Nanobody variants against the HslVU ATPase subunit

The target is the ATPase subunit of the ATP-dependent protease HslVU (ClpYQ) from Hahella: MQSYFGNFADQAKHMYEPVGKIGSLVVSNLERVAEFQMDAAKSYADLTMKQWKDIADIKDVESLKNFAAGQAELASEISKKWVEDMKVLGDMGIEFKDEVEKILATSRNGADKPADKAGA

The starting nanobody, numbered sequentially rather than by an antibody scheme, is: QVQLQESGGGLVQAGGSLRLSCAASGITIIGKGVAWYRQTPGKQRERIAIILPDGNIKYVDSVKGRFTISRDDAKNTMYLQMNSLIPEDTAVYYCNLISIEGLLVTFFWGRGTQVTVSS

All structures and effects on binding here are computed rather than measured, and reflect how a structure prediction model judges the interface.

What does p.Ile50Val, in CDR2, do to the starting design? The variant ranks worse, so the starting design remains the reference. Binder Ile50 only grazes target Ile55, and the shorter valine makes no lasting contact. Binder Arg47 gains a hydrogen bond to the Ile55 backbone, but packing is lost between binder Gln44 and target Val61, and between binder Leu103 and target Tyr44. The cost may therefore be indirect.

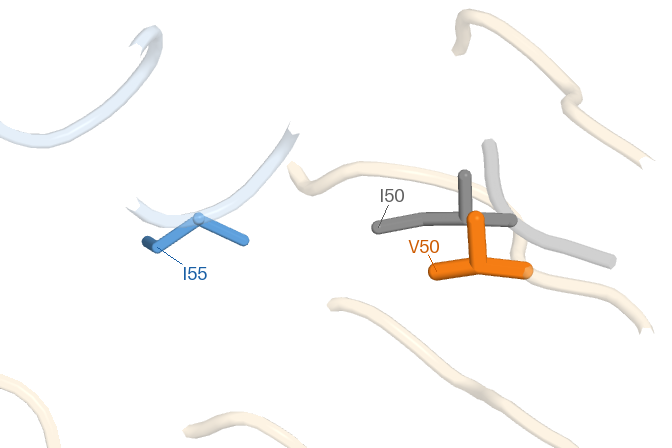
The p.Ile50Val replacement beside target Ile55, with the old side chain in gray, the new in orange and the target in blue. Dashes in these pictures mark polar contacts in a single prediction; the text follows the consensus of the predictions, so the two can differ.

How does p.Ile50Ala + p.Phe107Met fare? It is predicted to bind far more weakly and is dropped. In the reference, Phe107 of CDR3 rests against target Ile58, Leu64 and Phe67, a hydrophobic patch well suited to an aromatic ring. The variant cannot be placed reliably on the target. Flexible methionine may fill the patch poorly, but the shortening at position 50 could also be responsible.

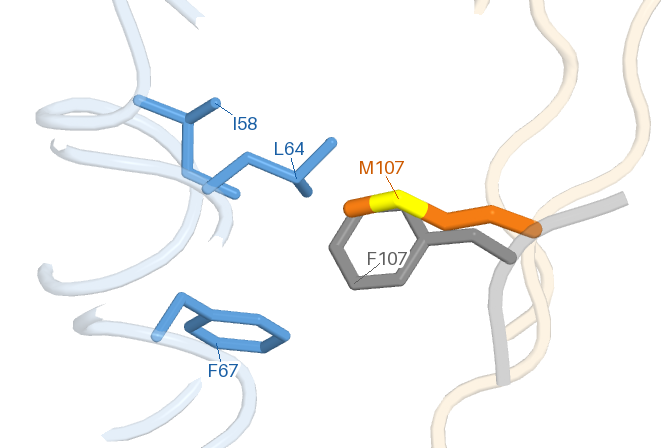
The p.Phe107Met replacement with target Ile58, Leu64 and Phe67.

What if neighbouring CDR3 residues trade places, in p.Gly102Leu + p.Leu103Gly? This variant ranks better and becomes the reference. Previously, binder Gly102 just brushes target Ile78, while Leu103 contacts target Tyr44, Leu47, Thr48 and Ile78. Now Leu102 takes over the Tyr44 contact, and Gly103 keeps a backbone hydrogen bond to target Gln51 while adding one to Thr48. Binder Leu104 also reaches target Ile78, and binder Arg47 bonds to the backbone of target Ile55. Glycine may let the loop lie closer to the helix, although neither replacement is tested alone.

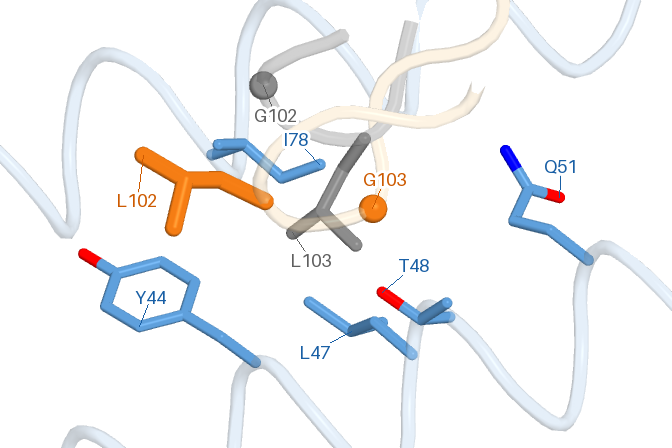
The p.Gly102Leu + p.Leu103Gly pair among target Tyr44, Leu47, Thr48, Gln51 and Ile78.

What is the effect of p.Leu52Tyr in CDR2? The variant is predicted to bind more tightly and is the new reference. Both leucine and tyrosine lie against target Trp52 and Ala56, so the contact partners do not explain the gain. A flat aromatic ring may simply fit the tryptophan surface better.

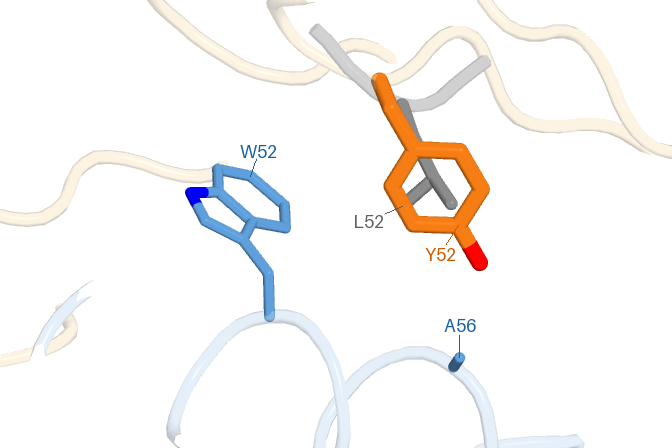
The p.Leu52Tyr replacement next to target Trp52 and Ala56.

How does the interface respond to p.Val105Glu in CDR3? The replacement is predicted to be severely damaging, and valine stays. Binder Val105 sits against target Gln51, Ile55 and Phe67, whereas the variant has no dependable modelled arrangement. A likely reason is that this largely nonpolar site offers little compensation for stripping water from a charged carboxylate.

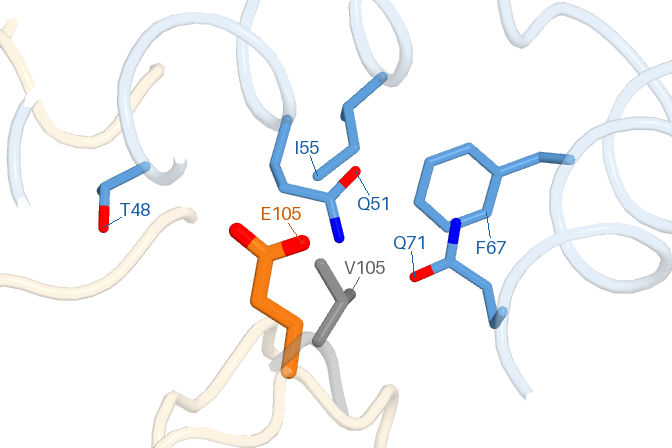
The p.Val105Glu variant laid onto the reference pose, with target Gln51, Ile55 and Phe67.

What follows from p.Val34Ile + p.Leu104Ile, in CDR1 and CDR3? The pair is superior by the score, and both replacements pass into the reference. Binder position 34 has no persistent target contact with either side chain, and position 104 touches target Ala75 and Ile78 before and after. The contacts leave the improvement unexplained. Better packing within the nanobody and a better fit against the helix are both possible.

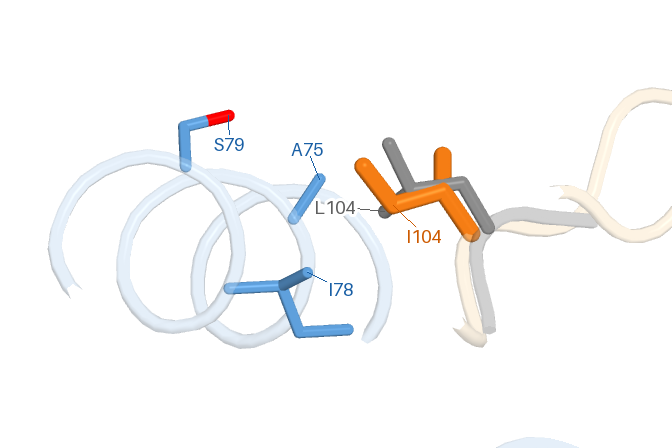
The p.Leu104Ile replacement near target Ala75, Ile78 and Ser79.

Where does p.Gly103Ser + p.Val105Leu rank? It ranks far worse and is discarded. In the reference, the backbone of binder Gly103 hydrogen-bonds to target Thr48 and Gln51, with binder Val105 nestled against Gln51, Ile55 and Phe67. The variant yields no trustworthy complex. Both replacements add bulk where CDR3 meets the target, which suggests crowding at either site or both.

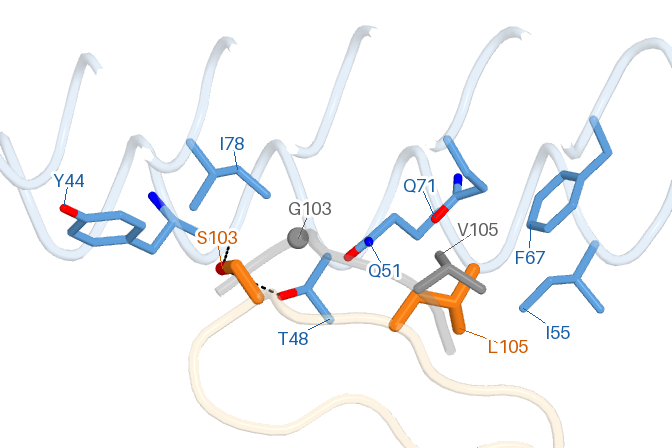
The p.Gly103Ser + p.Val105Leu pair with target Thr48, Gln51, Ile55 and Phe67.

How does p.Leu102Phe + p.Ile104Leu compare with the reference? It is predicted to bind more weakly, so the reference stands. Binder Phe102 still meets target Tyr44, and Leu104 adds target Leu74 to its contacts with Ala75 and Ile78. However, binder Ile100 loses target Gln51, and binder Gly103 loses its hydrogen bond to target Thr48. The new side chains may shift the loop enough to outweigh the added contact.

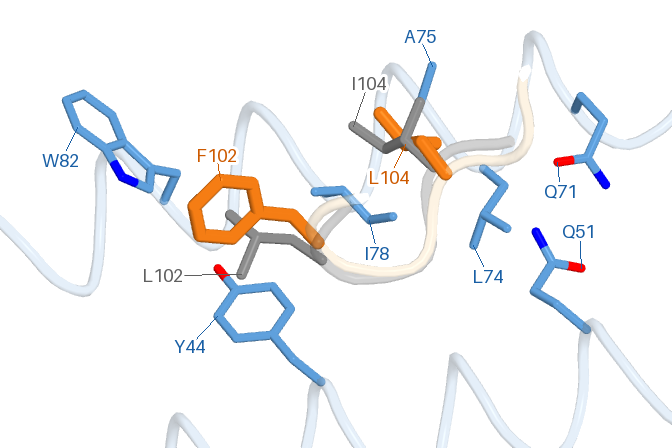
The p.Leu102Phe + p.Ile104Leu pair beside target Tyr44, Leu74, Ala75 and Ile78.

What happens with p.Leu102Ile + p.Val105Phe? The variant is far inferior by the score and is not kept. Its position on the target is too uncertain to assign contacts. Phenylalanine may be too large for the space binder Val105 occupies by target Gln51, Ile55 and Phe67. Isoleucine, which branches nearer the backbone than leucine, may also have trouble reaching target Tyr44.

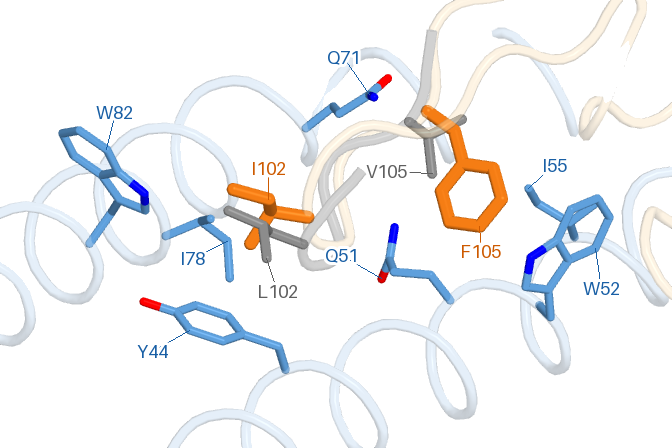
The p.Leu102Ile + p.Val105Phe pair with target Tyr44, Gln51, Ile55 and Ile78.

What does p.Ile100Leu + p.Val105Pro do in CDR3? It is predicted to be highly damaging, leaving the reference unchanged. Binder Ile100 normally lies along target Thr48, Gln51 and Trp52, sharing Gln51 with binder Val105, but no convincing complex emerges for the variant. Proline restricts the backbone and removes its amide hydrogen, while leucine moves a branch point. Either could disturb the fit of the loop.

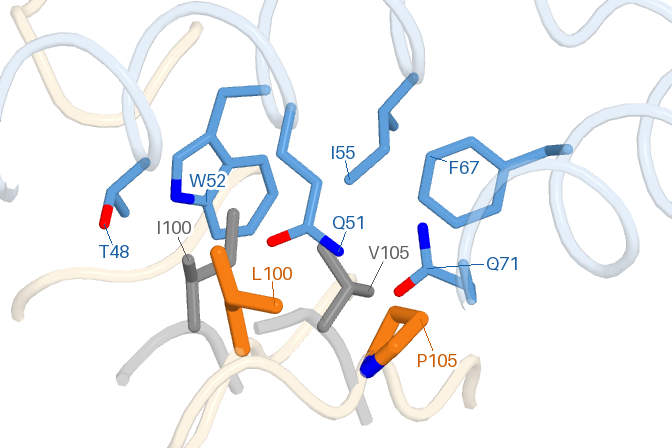
The p.Ile100Leu + p.Val105Pro pair among target Thr48, Gln51, Trp52, Ile55 and Phe67.

How does p.Phe107Val fare? Predicted binding is much weaker, and phenylalanine is retained. Binder Phe107 touches target Leu64 and Phe67, whereas valine reaches only Leu64. Framework contacts change too: binder Tyr37 picks up target Asp60 and Val61, and binder Arg45 exchanges its backbone hydrogen bond with Val61 for packing. Binder Gln44 loses its bond to target Glu62, and binder Arg47 its packing against target Ile58. The ring thus seems to both cover the hydrophobic patch and help seat the framework.

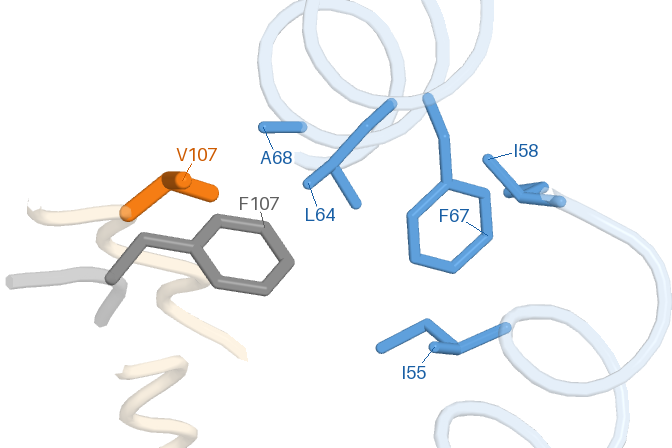
The p.Phe107Val replacement near target Ile58, Leu64 and Phe67.

What is the result of p.Leu102Phe + p.Ile104Pro? The variant ranks far worse and is set aside. In the reference, binder Leu102 meets target Tyr44 and binder Ile104 meets target Ala75 and Ile78, but the variant cannot be positioned with confidence. Phe102 costs less when paired with Leu104, which points to proline, perhaps through a backbone shape that the loop cannot accommodate.

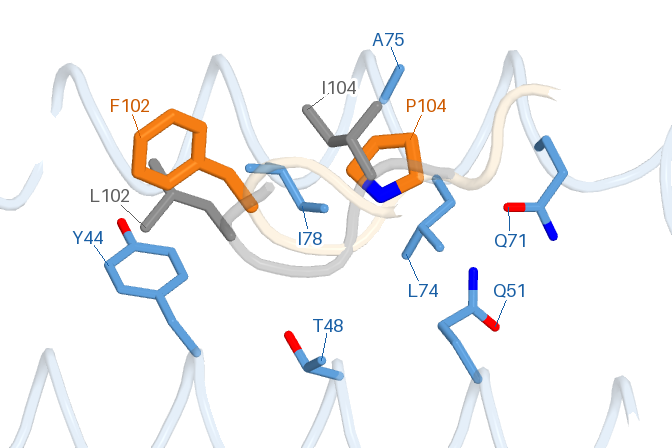
The p.Leu102Phe + p.Ile104Pro pair with target Tyr44, Ala75 and Ile78.

What does p.Tyr52Asp bring to CDR2? It is inferior by the score, so tyrosine stays. Binder Asp52 keeps contact with target Trp52 but not Ala56. Binder Lys58 gains a hydrogen bond to the Ala56 backbone, while binder Gln44 loses its bond to target Glu62 and binder Arg47 stops packing against target Ile58. A short, charged side chain probably covers this surface less well than the ring.

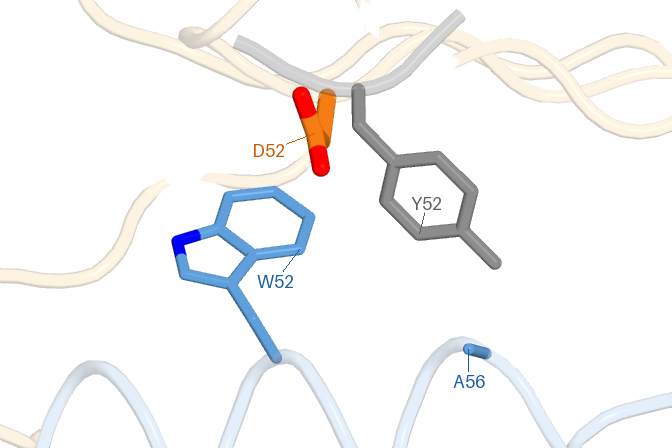
The p.Tyr52Asp replacement beside target Trp52 and Ala56.

How do the CDR3 replacements p.Ile100Leu + p.Leu102Phe behave together? The variant is predicted to bind far more weakly and is dropped. Without a credible model of the complex, the fate of the reference contacts, binder Ile100 with target Thr48, Gln51 and Trp52 and binder Leu102 with target Tyr44, is unknown. Both new residues are hydrophobic, so shape apparently matters at one or both positions.

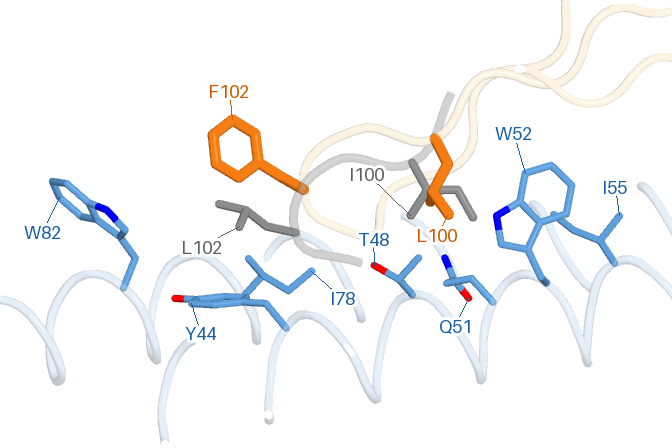
The p.Ile100Leu + p.Leu102Phe pair near target Tyr44, Thr48, Gln51 and Trp52.

Where does p.Tyr52Ile rank? It ranks far worse, and the reference holds. Isoleucine still touches target Trp52 and Ala56. Binder Lys58 gains contact with Ala56 and a salt bridge to target Asp57, and binder Arg47 gains packing against target Lys59. Yet Arg47 loses its bond to target Ile55 and its packing against Ile58, and binder Leu102 parts from target Tyr44. Branching near the backbone may shift how the nanobody sits. Since aspartate costs less, hydrophobicity alone cannot explain this position.

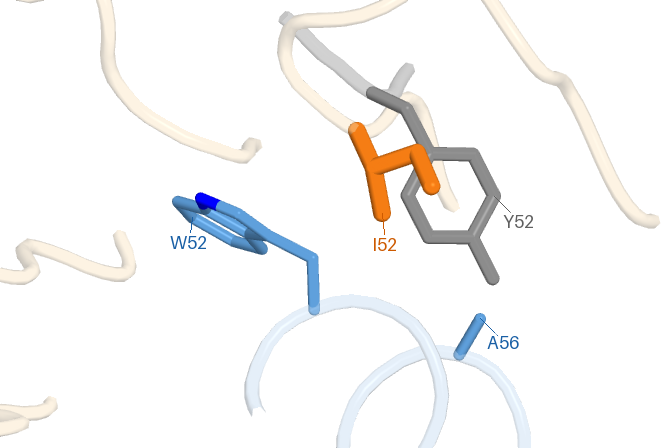
The p.Tyr52Ile replacement with target Trp52 and Ala56.

What is the effect of p.Tyr52Phe + p.Leu102Ile? The pair is predicted to be damaging and is not adopted. Binder Phe52 preserves the contacts with target Trp52 and Ala56, but Ile102 leaves target Tyr44 and only skims Ile78 and Trp82. Binder Gly103 loses its bond to target Thr48, while binder Ile104 and Arg47 lose packing against target Ile78 and Ile58, respectively. These changes suggest trouble at position 102, though the missing tyrosine hydroxyl may contribute.

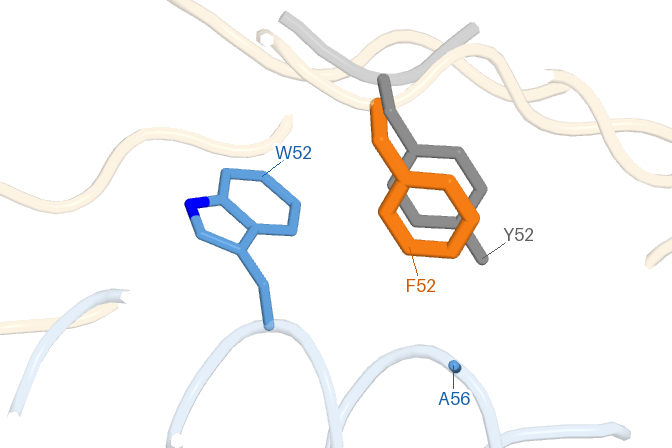
The p.Tyr52Phe replacement next to target Trp52 and Ala56.

What happens with p.Pro53Val + p.Ile100Val, in CDR2 and CDR3? The variant is greatly inferior by the score and is discarded. Binder Pro53 and Ile100 both lean on target Trp52 in the reference, and the variant has no reliable placement. Removing the proline ring while shortening the isoleucine may loosen the fit around that tryptophan, but their effects cannot be separated.

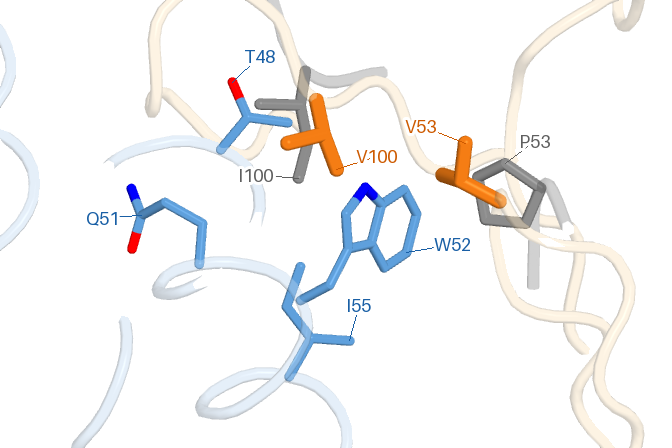
The p.Pro53Val + p.Ile100Val variant laid onto the reference pose, with target Thr48, Gln51, Trp52 and Ile55.

How does p.Gly33Asn + p.Leu102Ile fare? It is predicted to bind much more weakly, and neither replacement is kept. In the reference, Gly33 of CDR1 lightly touches target Trp52 and binder Leu102 rests on target Tyr44. The modelled variant is too uncertain to interpret. Asparagine might crowd the tryptophan or strain CDR1, and Ile102 might again miss Tyr44.

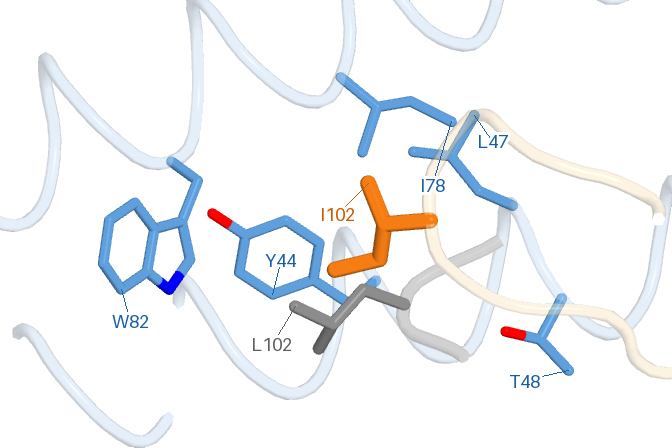
The p.Leu102Ile replacement laid onto the reference pose, with target Tyr44, Ile78 and Trp82.

The best design overall carries p.Val34Ile + p.Leu52Tyr + p.Gly102Leu + p.Leu103Gly + p.Leu104Ile. It ranks far better than the start, and its interface is predicted with moderate confidence. Its sequence is: QVQLQESGGGLVQAGGSLRLSCAASGITIIGKGIAWYRQTPGKQRERIAIIYPDGNIKYVDSVKGRFTISRDDAKNTMYLQMNSLIPEDTAVYYCNLISIELGIVTFFWGRGTQVTVSS

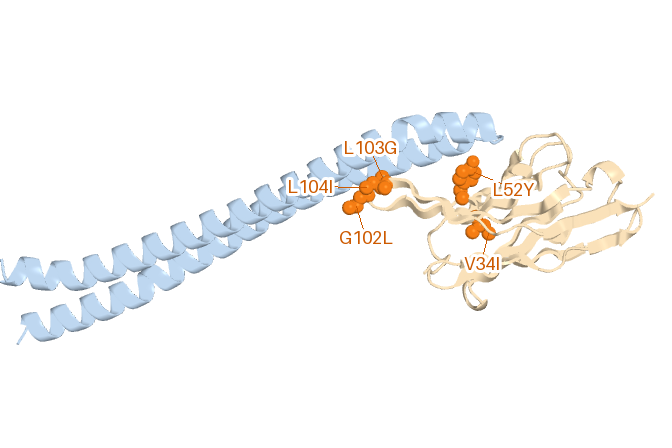
The whole final complex, with the target in pale blue, the binder in pale orange and side chains that differ from the start as orange spheres.

What, then, does this target want from a binder? The predictions favor a closely fitted, hydrophobic CDR3 against its helices. Binder Ile98 and Ile100 meet target Trp52, Leu102 meets target Tyr44, and Ile104 meets target Ala75 and Ile78, while Gly103 offers its backbone to target Thr48 and Gln51. They favor a small nonpolar valine at binder position 105, beside target Ile55, and an aromatic ring at 107, across target Leu64 and Phe67. In CDR2 they favor tyrosine at 52, with Pro53 joining it against the target's tryptophan. Framework Gln44, Arg45 and Arg47, never replaced here, supply hydrogen bonds to the target backbone in the stretch from Ile55 to Glu62.

The clearest things to avoid, each predicted to be damaging alone, are glutamate at binder position 105, valine at 107 or 50, and aspartate or isoleucine at 52. On evidence from paired replacements only, the predictions also disfavor proline at 104 or 105, added bulk at 33, 103 or 105, and reshaped side chains at 53, 100 or 102, even when they remain hydrophobic.